# Mutating a minibinder against an SGNH esterase domain

A phenylalanine on a helix near the target's N terminus offered its ring to the starting design, an 84-residue minibinder. The target was an SGNH hydrolase-type esterase domain-containing protein from Phrynocephalus forsythii, possibly just one domain of it. All structures and binding effects described here were computed, not measured.

Target sequence: MLWDGFSEFLSQSSPYVPPDILVIHLGGNDLAQMPGKELILKVTADLSAFNSHFPQTRLVWFTLVPHIVWRSAHDPRQMDKARKGVNKEVARAFRNSLCSVTQQPEIRFSHPELNRQDGVHLSDLGLEIFLRDLQGSLEAELLSCVAGKEHTEQLLSGGG

Starting binder: MEKIIIHTPKKGEKKDKYYIYVIPIDDDGEIISELVLEFDKNGKLTSEKRKDYNESLDDHSEAKAFATLANRLMKLYIKAKKKQ

Structure prediction before any mutation:
């Protein structure tokens, strides 16, 4: 399974210290091969397990981007609906958690010019938007990291 | 292509080198390669090394776009670290 291959890669290929920031954009290809509910469970469980293993790493999950064409010849409108559902449920699962979820609201199924002619890969314009969103997310994480303190929940500051 | 991005050195490392890992993944979700980008203390790219697993990264223009982004992000990271 594509997501499972990534988890195994991380466990085998961490020859240095874990990264300060790990950005993951993965799961789009899995959606064509499993129900969205199963994908939600795999992503949330694996990210939570990684964070337990490497609590100092800031995890960022990038939401799935639309495809005009899906490899399994599924109805693209149904697949886009499933994609939105996965994005929504993963974001909900991590709302108050160590993993942040980065939305990509400008990359929409209704904007096919953001895909290459193959209907799968991002066009030059789509890639530019994706990289801009990536830059913004990394800037936010870097500022938080460099501040020297994660504002971890200190339960009490006086009974409040 | 789906991917995993960014390992940065921990505070206090003696060498002023910074690293970004780019791990391109094919449409079947298999890891194609591991690209390691090395930057100096000013955020300039000083090394680009690749370990191939199944297929090489073969889109030269896409590789250039990621290298350009990585250089820009490293400059921002170093600027943010200096603010400490």
């Amino acid at each position: 399974m594509l997501w499972d291959g990534f988890s195994e890669f991380l466990s085998q290929s961490s020859p240095y210290v874990p990264p300060d920031i790990l950005v993951i954009h993965l799961g789009g290809n899995d959606l064509a091969q499993m129900p969205g509910k199963e994908l939600i469970l795999k992503v949330t469980a694996d990210l939570s397990a990684f964070n337990s293993h490497f609590p100092q790493t800031r995890l960022v999950w990038f939401t799935l981007v639309p495809h005009i064409v899906w490899r399994s010849a599924h109805d693209p409108r149904q697949m886009d609906k499933a994609r939105k559902g996965v994005n929504k449920e993963v974001a909900r699962a991590f709302r108050n958690s160590l993993c942040s979820v980065t939305q990509q609201p400008e990359i929409r199924f209704s904007h096919p010019e953001l895909n290459r002619q193959d209907g799968v890969h991002l066009s030059d314009l789509g890639l530019e938007i994706f990289l801009r969103d990536l830059q913004g997310s990394l800037e936010a994480e870097l500022l938080s990291c460099v501040a020297g303190k994660e504002h971890t929940e200190q339960l009490l500051s006086g009974g409040g | 292509m789906e991917k995993i991005i960014i390992h940065t050195p921990k505070k206090g490392e003696k060498k002023d080198k910074y690293y970004i890992y780019v791990i391109p993944i094919d449409d079947d979700g298999e890891i194609i390669s591991e690209l390691v980008l090395e930057f100096d203390k000013n955020g300039k790219l000083t090394s680009e090394k690749r370990k191939d697993y199944n297929e090489s990264l073969d889109d030269h223009s896409e590789a250039k776009a990621f290298a350009t982004l990585a250089n820009r992000l490293m400059k921002l990271y170093i600027k943010a670290k200096k603010k400490q």

The binder laid its first strand along a target strand and its helix against a target helix. Each variant was compared with the parent sequence, the best design up to that point. Residues belong to the binder unless marked as the target's.

Variant 1. Asp28Tyr replaced a loop residue that formed a salt bridge with target Arg71. Against the parent sequence, it tied on predicted affinity and was not kept. The tyrosine only grazed that arginine, suggesting that the salt bridge had contributed little.

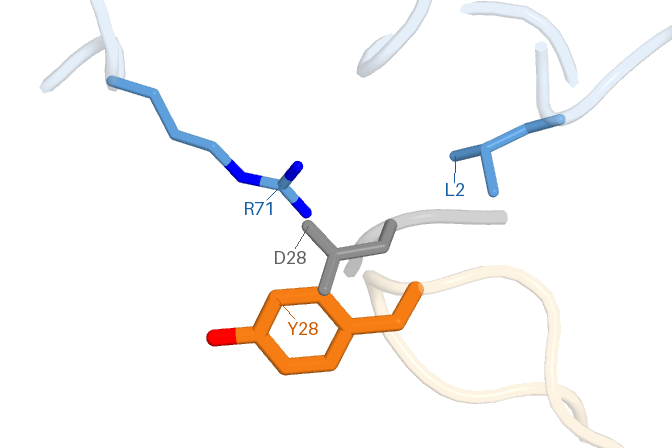
Asp28Tyr near target Leu2 and Arg71, with the old side chain gray, the new one orange and target residues blue. Only one of the repeated predictions is pictured each time, with dashes for its possible hydrogen bonds; the description keeps to bonds found in a majority of the models.

Variant 2. Ile4Val shortened a first-strand side chain that rested on target Phe6. The variant kept its predicted affinity, and the parent stayed. Valine barely reached target Leu22 and Val23, but it preserved the branched, hydrophobic character that suits a strand.

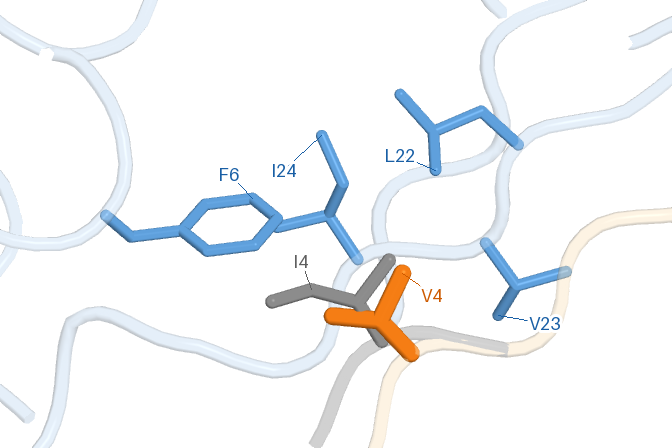
Ile4Val with target Phe6, Leu22, Val23 and Ile24.

Variant 3. Leu73Met/Ala80Ser changed two helix residues, the first lying against target Gln135 and Leu138, the second against target Val146. The pair left the modelled interaction about as strong as before and was dropped. Met73 still met target Leu138, perhaps enough to stand in for leucine, while Ser80 skimmed target Leu142 and Val146.

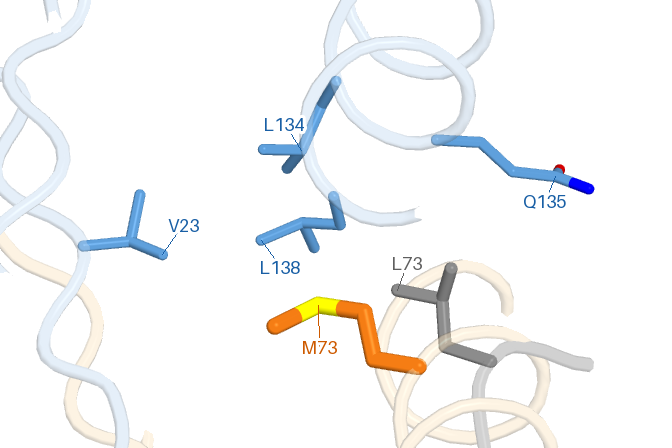
Leu73Met with target Val23, Leu134, Gln135 and Leu138.

Variant 4. Glu2Met altered a loop residue that touched target His25 and Leu26 and hydrogen-bonded to the backbone of target Gly27 and Gly28. It made a roughly equivalent binder in the prediction and was set aside. Met2 traded those contacts for a backbone hydrogen bond with target His25, which may have compensated.

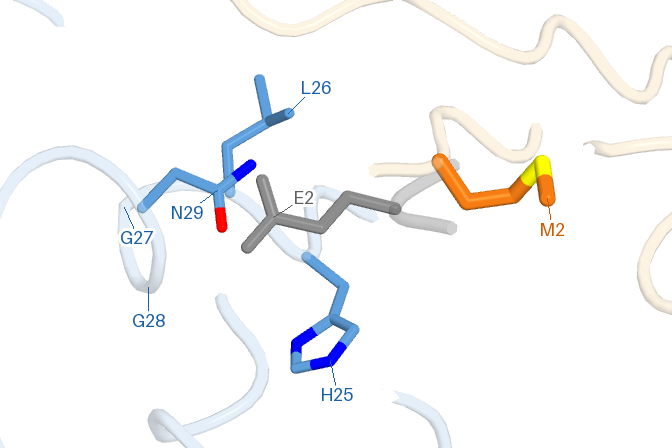
Glu2Met beside target His25 through Asn29.

Variant 5. Pro9Ile came just after the first strand, where proline scarcely touched target Asp20. Predicted binding improved, and this became the parent sequence. Ile9 made a backbone hydrogen bond to that aspartate. Proline lacks an amide hydrogen and restricts the backbone, so removing it probably let the chain fit the target more closely.

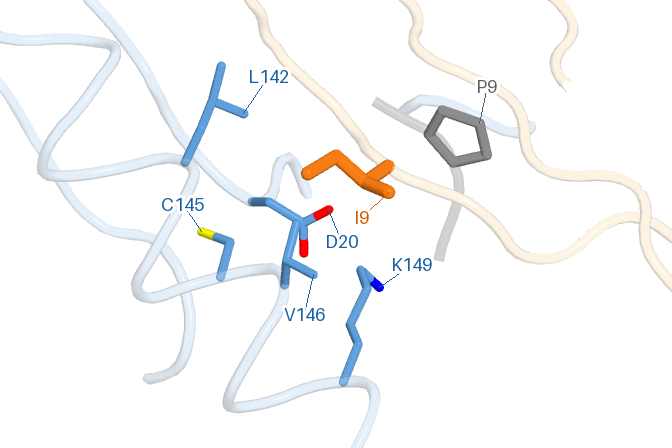
Pro9Ile with target Asp20, Leu142, Cys145, Val146 and Lys149.

Variant 6. His7Glu/Leu76Phe combined two sites: strand residue His7 paired with the backbone of target Asp20 and Ile21, and helix residue Leu76 leaned on target Glu139. The target was predicted to be held far more tightly, and both mutations were carried forward. Glu7 kept the histidine's contacts, while Phe76 reached target Leu143 as well. Extra hydrophobic burial is a plausible reason, but neither mutation was tested alone.

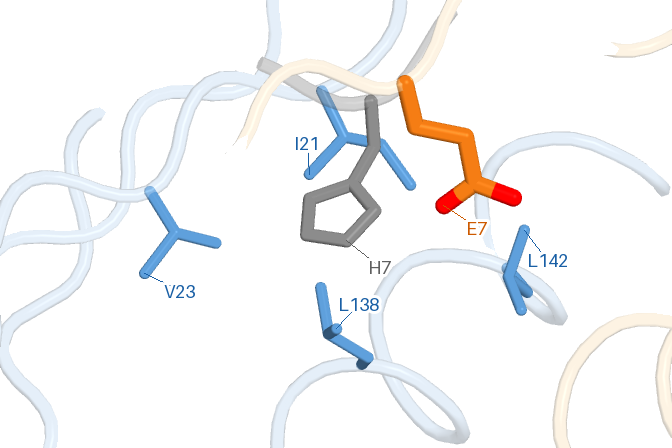
His7Glu with target Ile21, Val23, Leu138 and Leu142.

Variant 7. Leu69Tyr enlarged a helix residue nestled against target Leu134 and Gln135. It lost heavily to the parent on predicted affinity and was discarded. Tyr69 met target Leu131 instead, and Glu2, Ile6 and Glu7 each lost a contact. The ring was probably too bulky for the space between the helices.

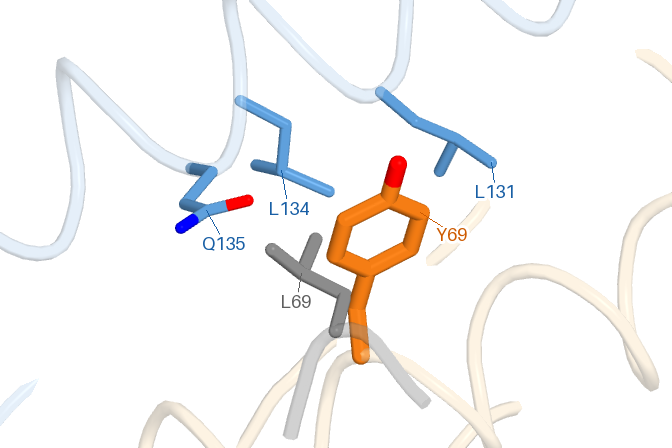
Leu69Tyr with target Leu131, Leu134 and Gln135.

Variant 8. Phe76Lys put a charge where the ring covered target Glu139 and Leu143. The variant lost much of its predicted affinity and was not kept. Lys76 formed a salt bridge with the glutamate but left the leucine, suggesting that hydrophobic cover was worth more here than an exposed ion pair.

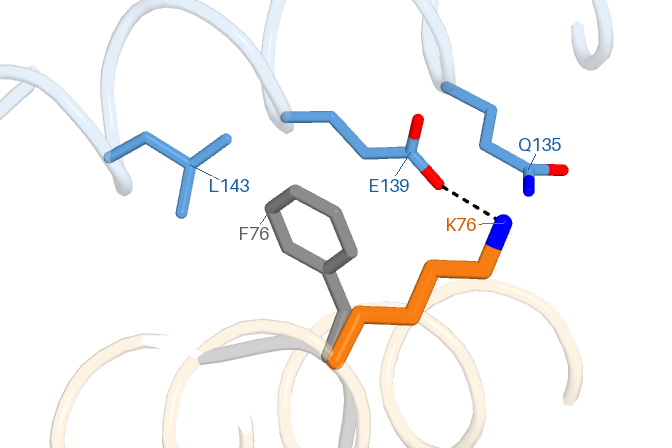
Phe76Lys with target Gln135, Glu139 and Leu143.

Variant 9. Ile4Gln introduced a polar side chain where isoleucine now touched target Phe6 and Phe9. It greatly weakened the computed interaction, so the parent stood. The binder shifted, and Gln4 lay against target Leu26. An amide likely fitted poorly in these hydrophobic surroundings.

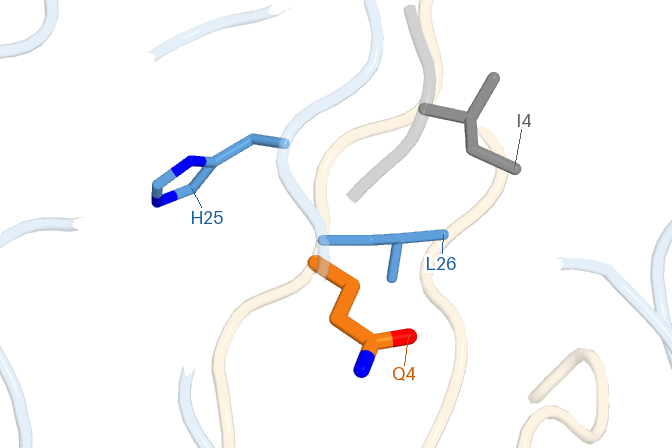
Ile4Gln with target His25 and Leu26, the old binder overlaid on the new pose.

Variant 10. Lys11Trp removed a loop charge that sat near the like-charged target Lys149. It made a poorer predicted binder and was dropped. The pose moved, and Trp11 only brushed target Asp20. The large ring apparently found no pocket, though the contacts did not fully explain the loss.

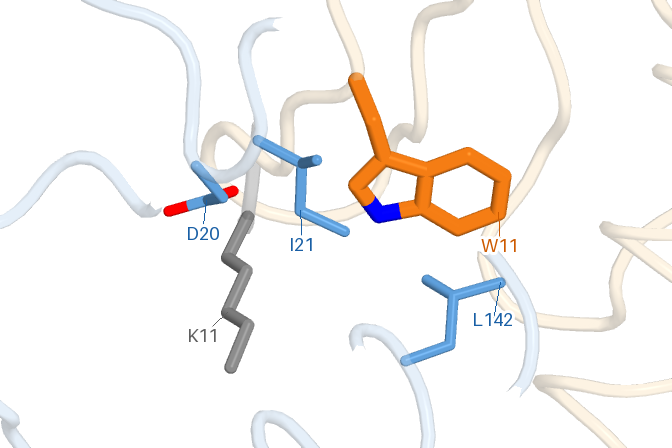
Lys11Trp with target Asp20, Ile21 and Leu142, the old binder overlaid on the new pose.

Variant 11. Thr8Ile changed a first-strand residue in faint contact with target Tyr16, Pro19 and Asp20. Modelled binding improved, giving a new parent sequence. The binder shifted so that Ile8 paired with the backbone of target Asp20 and Ile21 and packed against target Ile21 and Leu138, while Ile4 paired with target His25. Isoleucine probably suited this hydrophobic spot better than threonine and helped settle the strand into a new alignment.

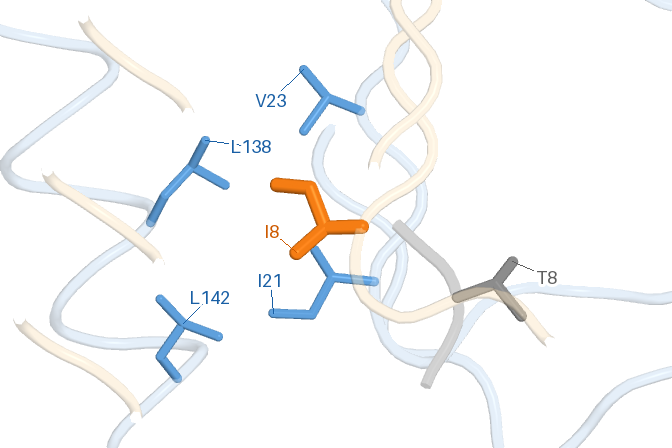
Thr8Ile with target Ile21, Val23, Leu138 and Leu142, the old binder overlaid on the new pose.

Variant 12. Ile9Tyr/Lys81Glu changed a loop residue paired with the backbone of target Asp20 and a helix residue resting on target Val146. The target was expected to be held more weakly, and the pair was discarded. Tyr9 turned toward target Val17, Pro18 and Pro19, displacing Lys10, while Glu81 kept its contact. The loop rearrangement may have been the cost, but the two effects were not separated.

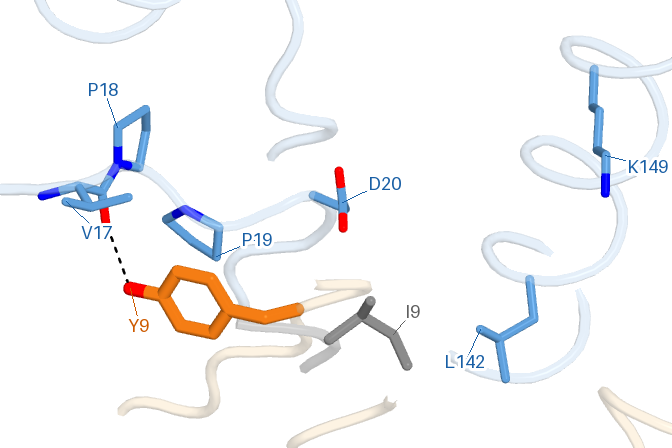
Ile9Tyr with target Val17 through Asp20, Leu142 and Lys149.

Variant 13. Lys10Arg swapped a loop residue that hydrogen-bonded to the backbone of target Val17 and lay on target Pro19. It lost to the parent on predicted affinity and was not adopted. Arg10 moved to target Asp20, forming a salt bridge and a backbone hydrogen bond. These polar contacts apparently did not repay what the lysine had provided.

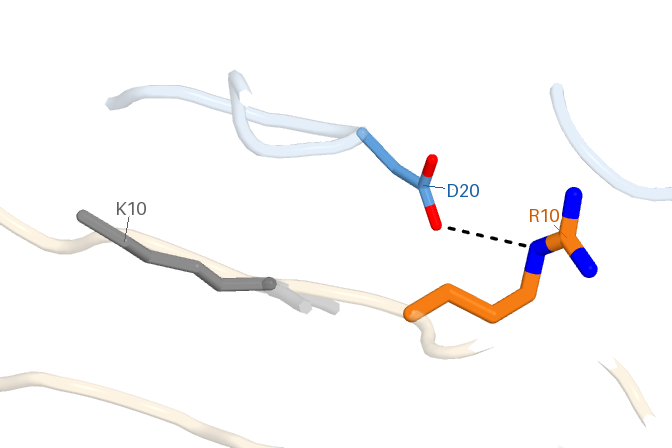
Lys10Arg with target Asp20, the old binder overlaid on the new pose.

Variant 14. Ile6Arg/Phe66Tyr altered strand residue Ile6, which paired with and packed against target Val23, and helix residue Phe66, which touched target Leu131. The variant suffered a large loss of predicted affinity and was dropped. Tyr66 kept its contact, but Arg6 ended up on target Pro19, and the shifted strand lost its pairing with target His25. A charge amid hydrophobic residues is the likelier cause, although the tyrosine cannot be ruled out.

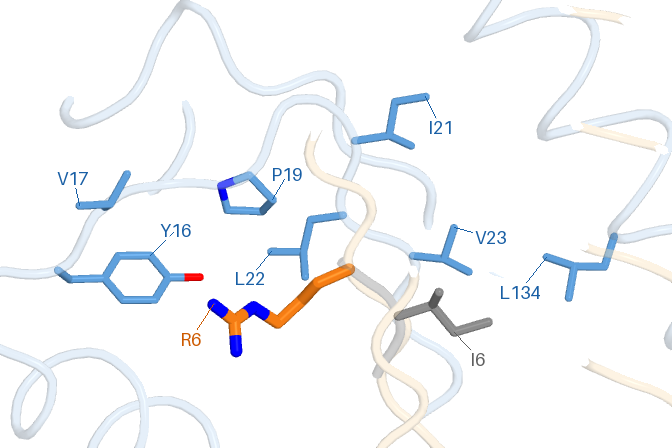
Ile6Arg with target Tyr16, Val17, Pro19, Ile21, Leu22, Val23 and Leu134.

Variant 15. Lys3Ile replaced a first-strand residue lying on target Leu26. It weakened the modelled interaction, and the parent stayed. Ile3 touched target Leu26 and Asn29, but Ile5 lost its hold on that leucine, perhaps crowded out by its branched neighbor.

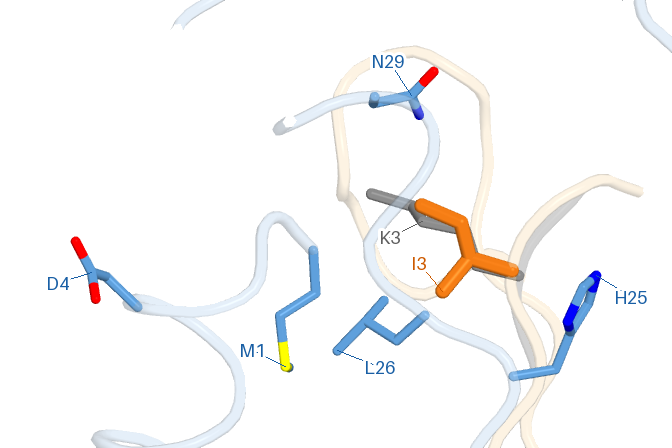
Lys3Ile with target Met1, Asp4, His25, Leu26 and Asn29.

Variant 16. Ile4Phe placed a ring at the position now paired with the backbone of target His25. It made an about equivalent predicted binder and was not kept. Phe4 preserved the pairing and packed against target His25, Phe130 and Leu134, while Lys3 left target Leu26. There seemed to be room for a larger hydrophobe, but little reward.

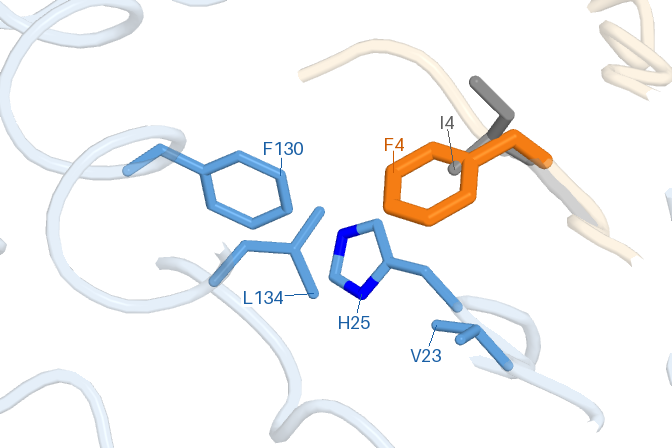
Ile4Phe with target Val23, His25, Phe130 and Leu134.

Variant 17. Lys10Met removed the charge from the residue contacting target Val17 and Pro19. Computed binding held steady, and the parent remained. Like arginine, methionine moved to target Asp20, but it also reached target Leu142 and Cys145. That hydrophobic packing may have offset the lost contacts, including Ile9's pairing with the aspartate.

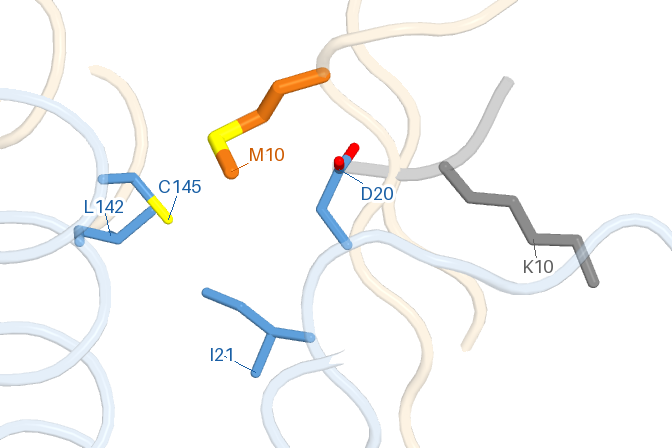
Lys10Met with target Asp20, Ile21, Leu142 and Cys145, the old binder overlaid on the new pose.

Variant 18. Ile4Val was tried again, now with Ile4 bonded to the backbone of target His25. The target was predicted to be held about equally tightly, leaving the parent in place. Val4 kept that bond, consistent with a position that accepted hydrophobic side chains of several sizes.

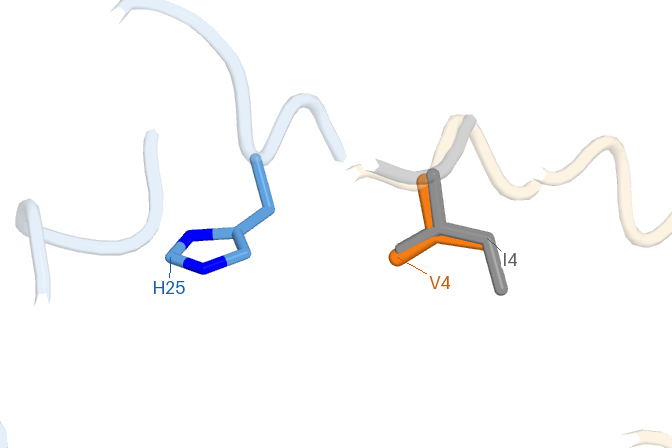
Ile4Val with target His25.

The best design overall was variant 11, carrying His7Glu/Thr8Ile/Pro9Ile/Leu76Phe. Its predicted binding was far better than that of the starting design, and its interface was modelled with confidence.

Final binder: MEKIIIEIIKKGEKKDKYYIYVIPIDDDGEIISELVLEFDKNGKLTSEKRKDYNESLDDHSEAKAFATLANRLMKFYIKAKKKQ

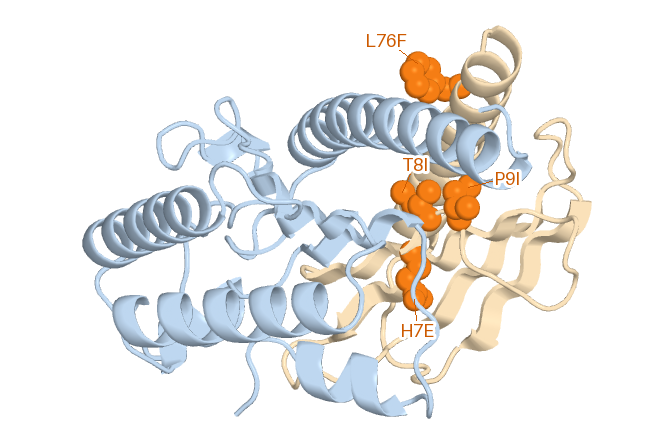
The final complex, with the target pale blue, the binder pale orange and side chains that differ from the start as orange spheres.

For this target, the predictions favored a binder strand paired with target Asp20 through His25, using backbone hydrogen bonds from positions 4, 6, 8 and 9. They favored a hydrophobe at 4, isoleucine at 6 and 8, isoleucine over proline at 9, and keeping the lysines at 3 and 11. Position 10 did better with lysine or methionine than with arginine.

They also favored a hydrophobic helix face, made of Phe66, Leu69, Leu73, Phe76 and Tyr77, along the target helix from Leu131 to Val146. The changes to avoid were polar or charged side chains in hydrophobic sites (4, 76 and probably 6) and bulky rings at 69 and 11. Where a new salt bridge came at the expense of existing packing, the predictions preferred the packing.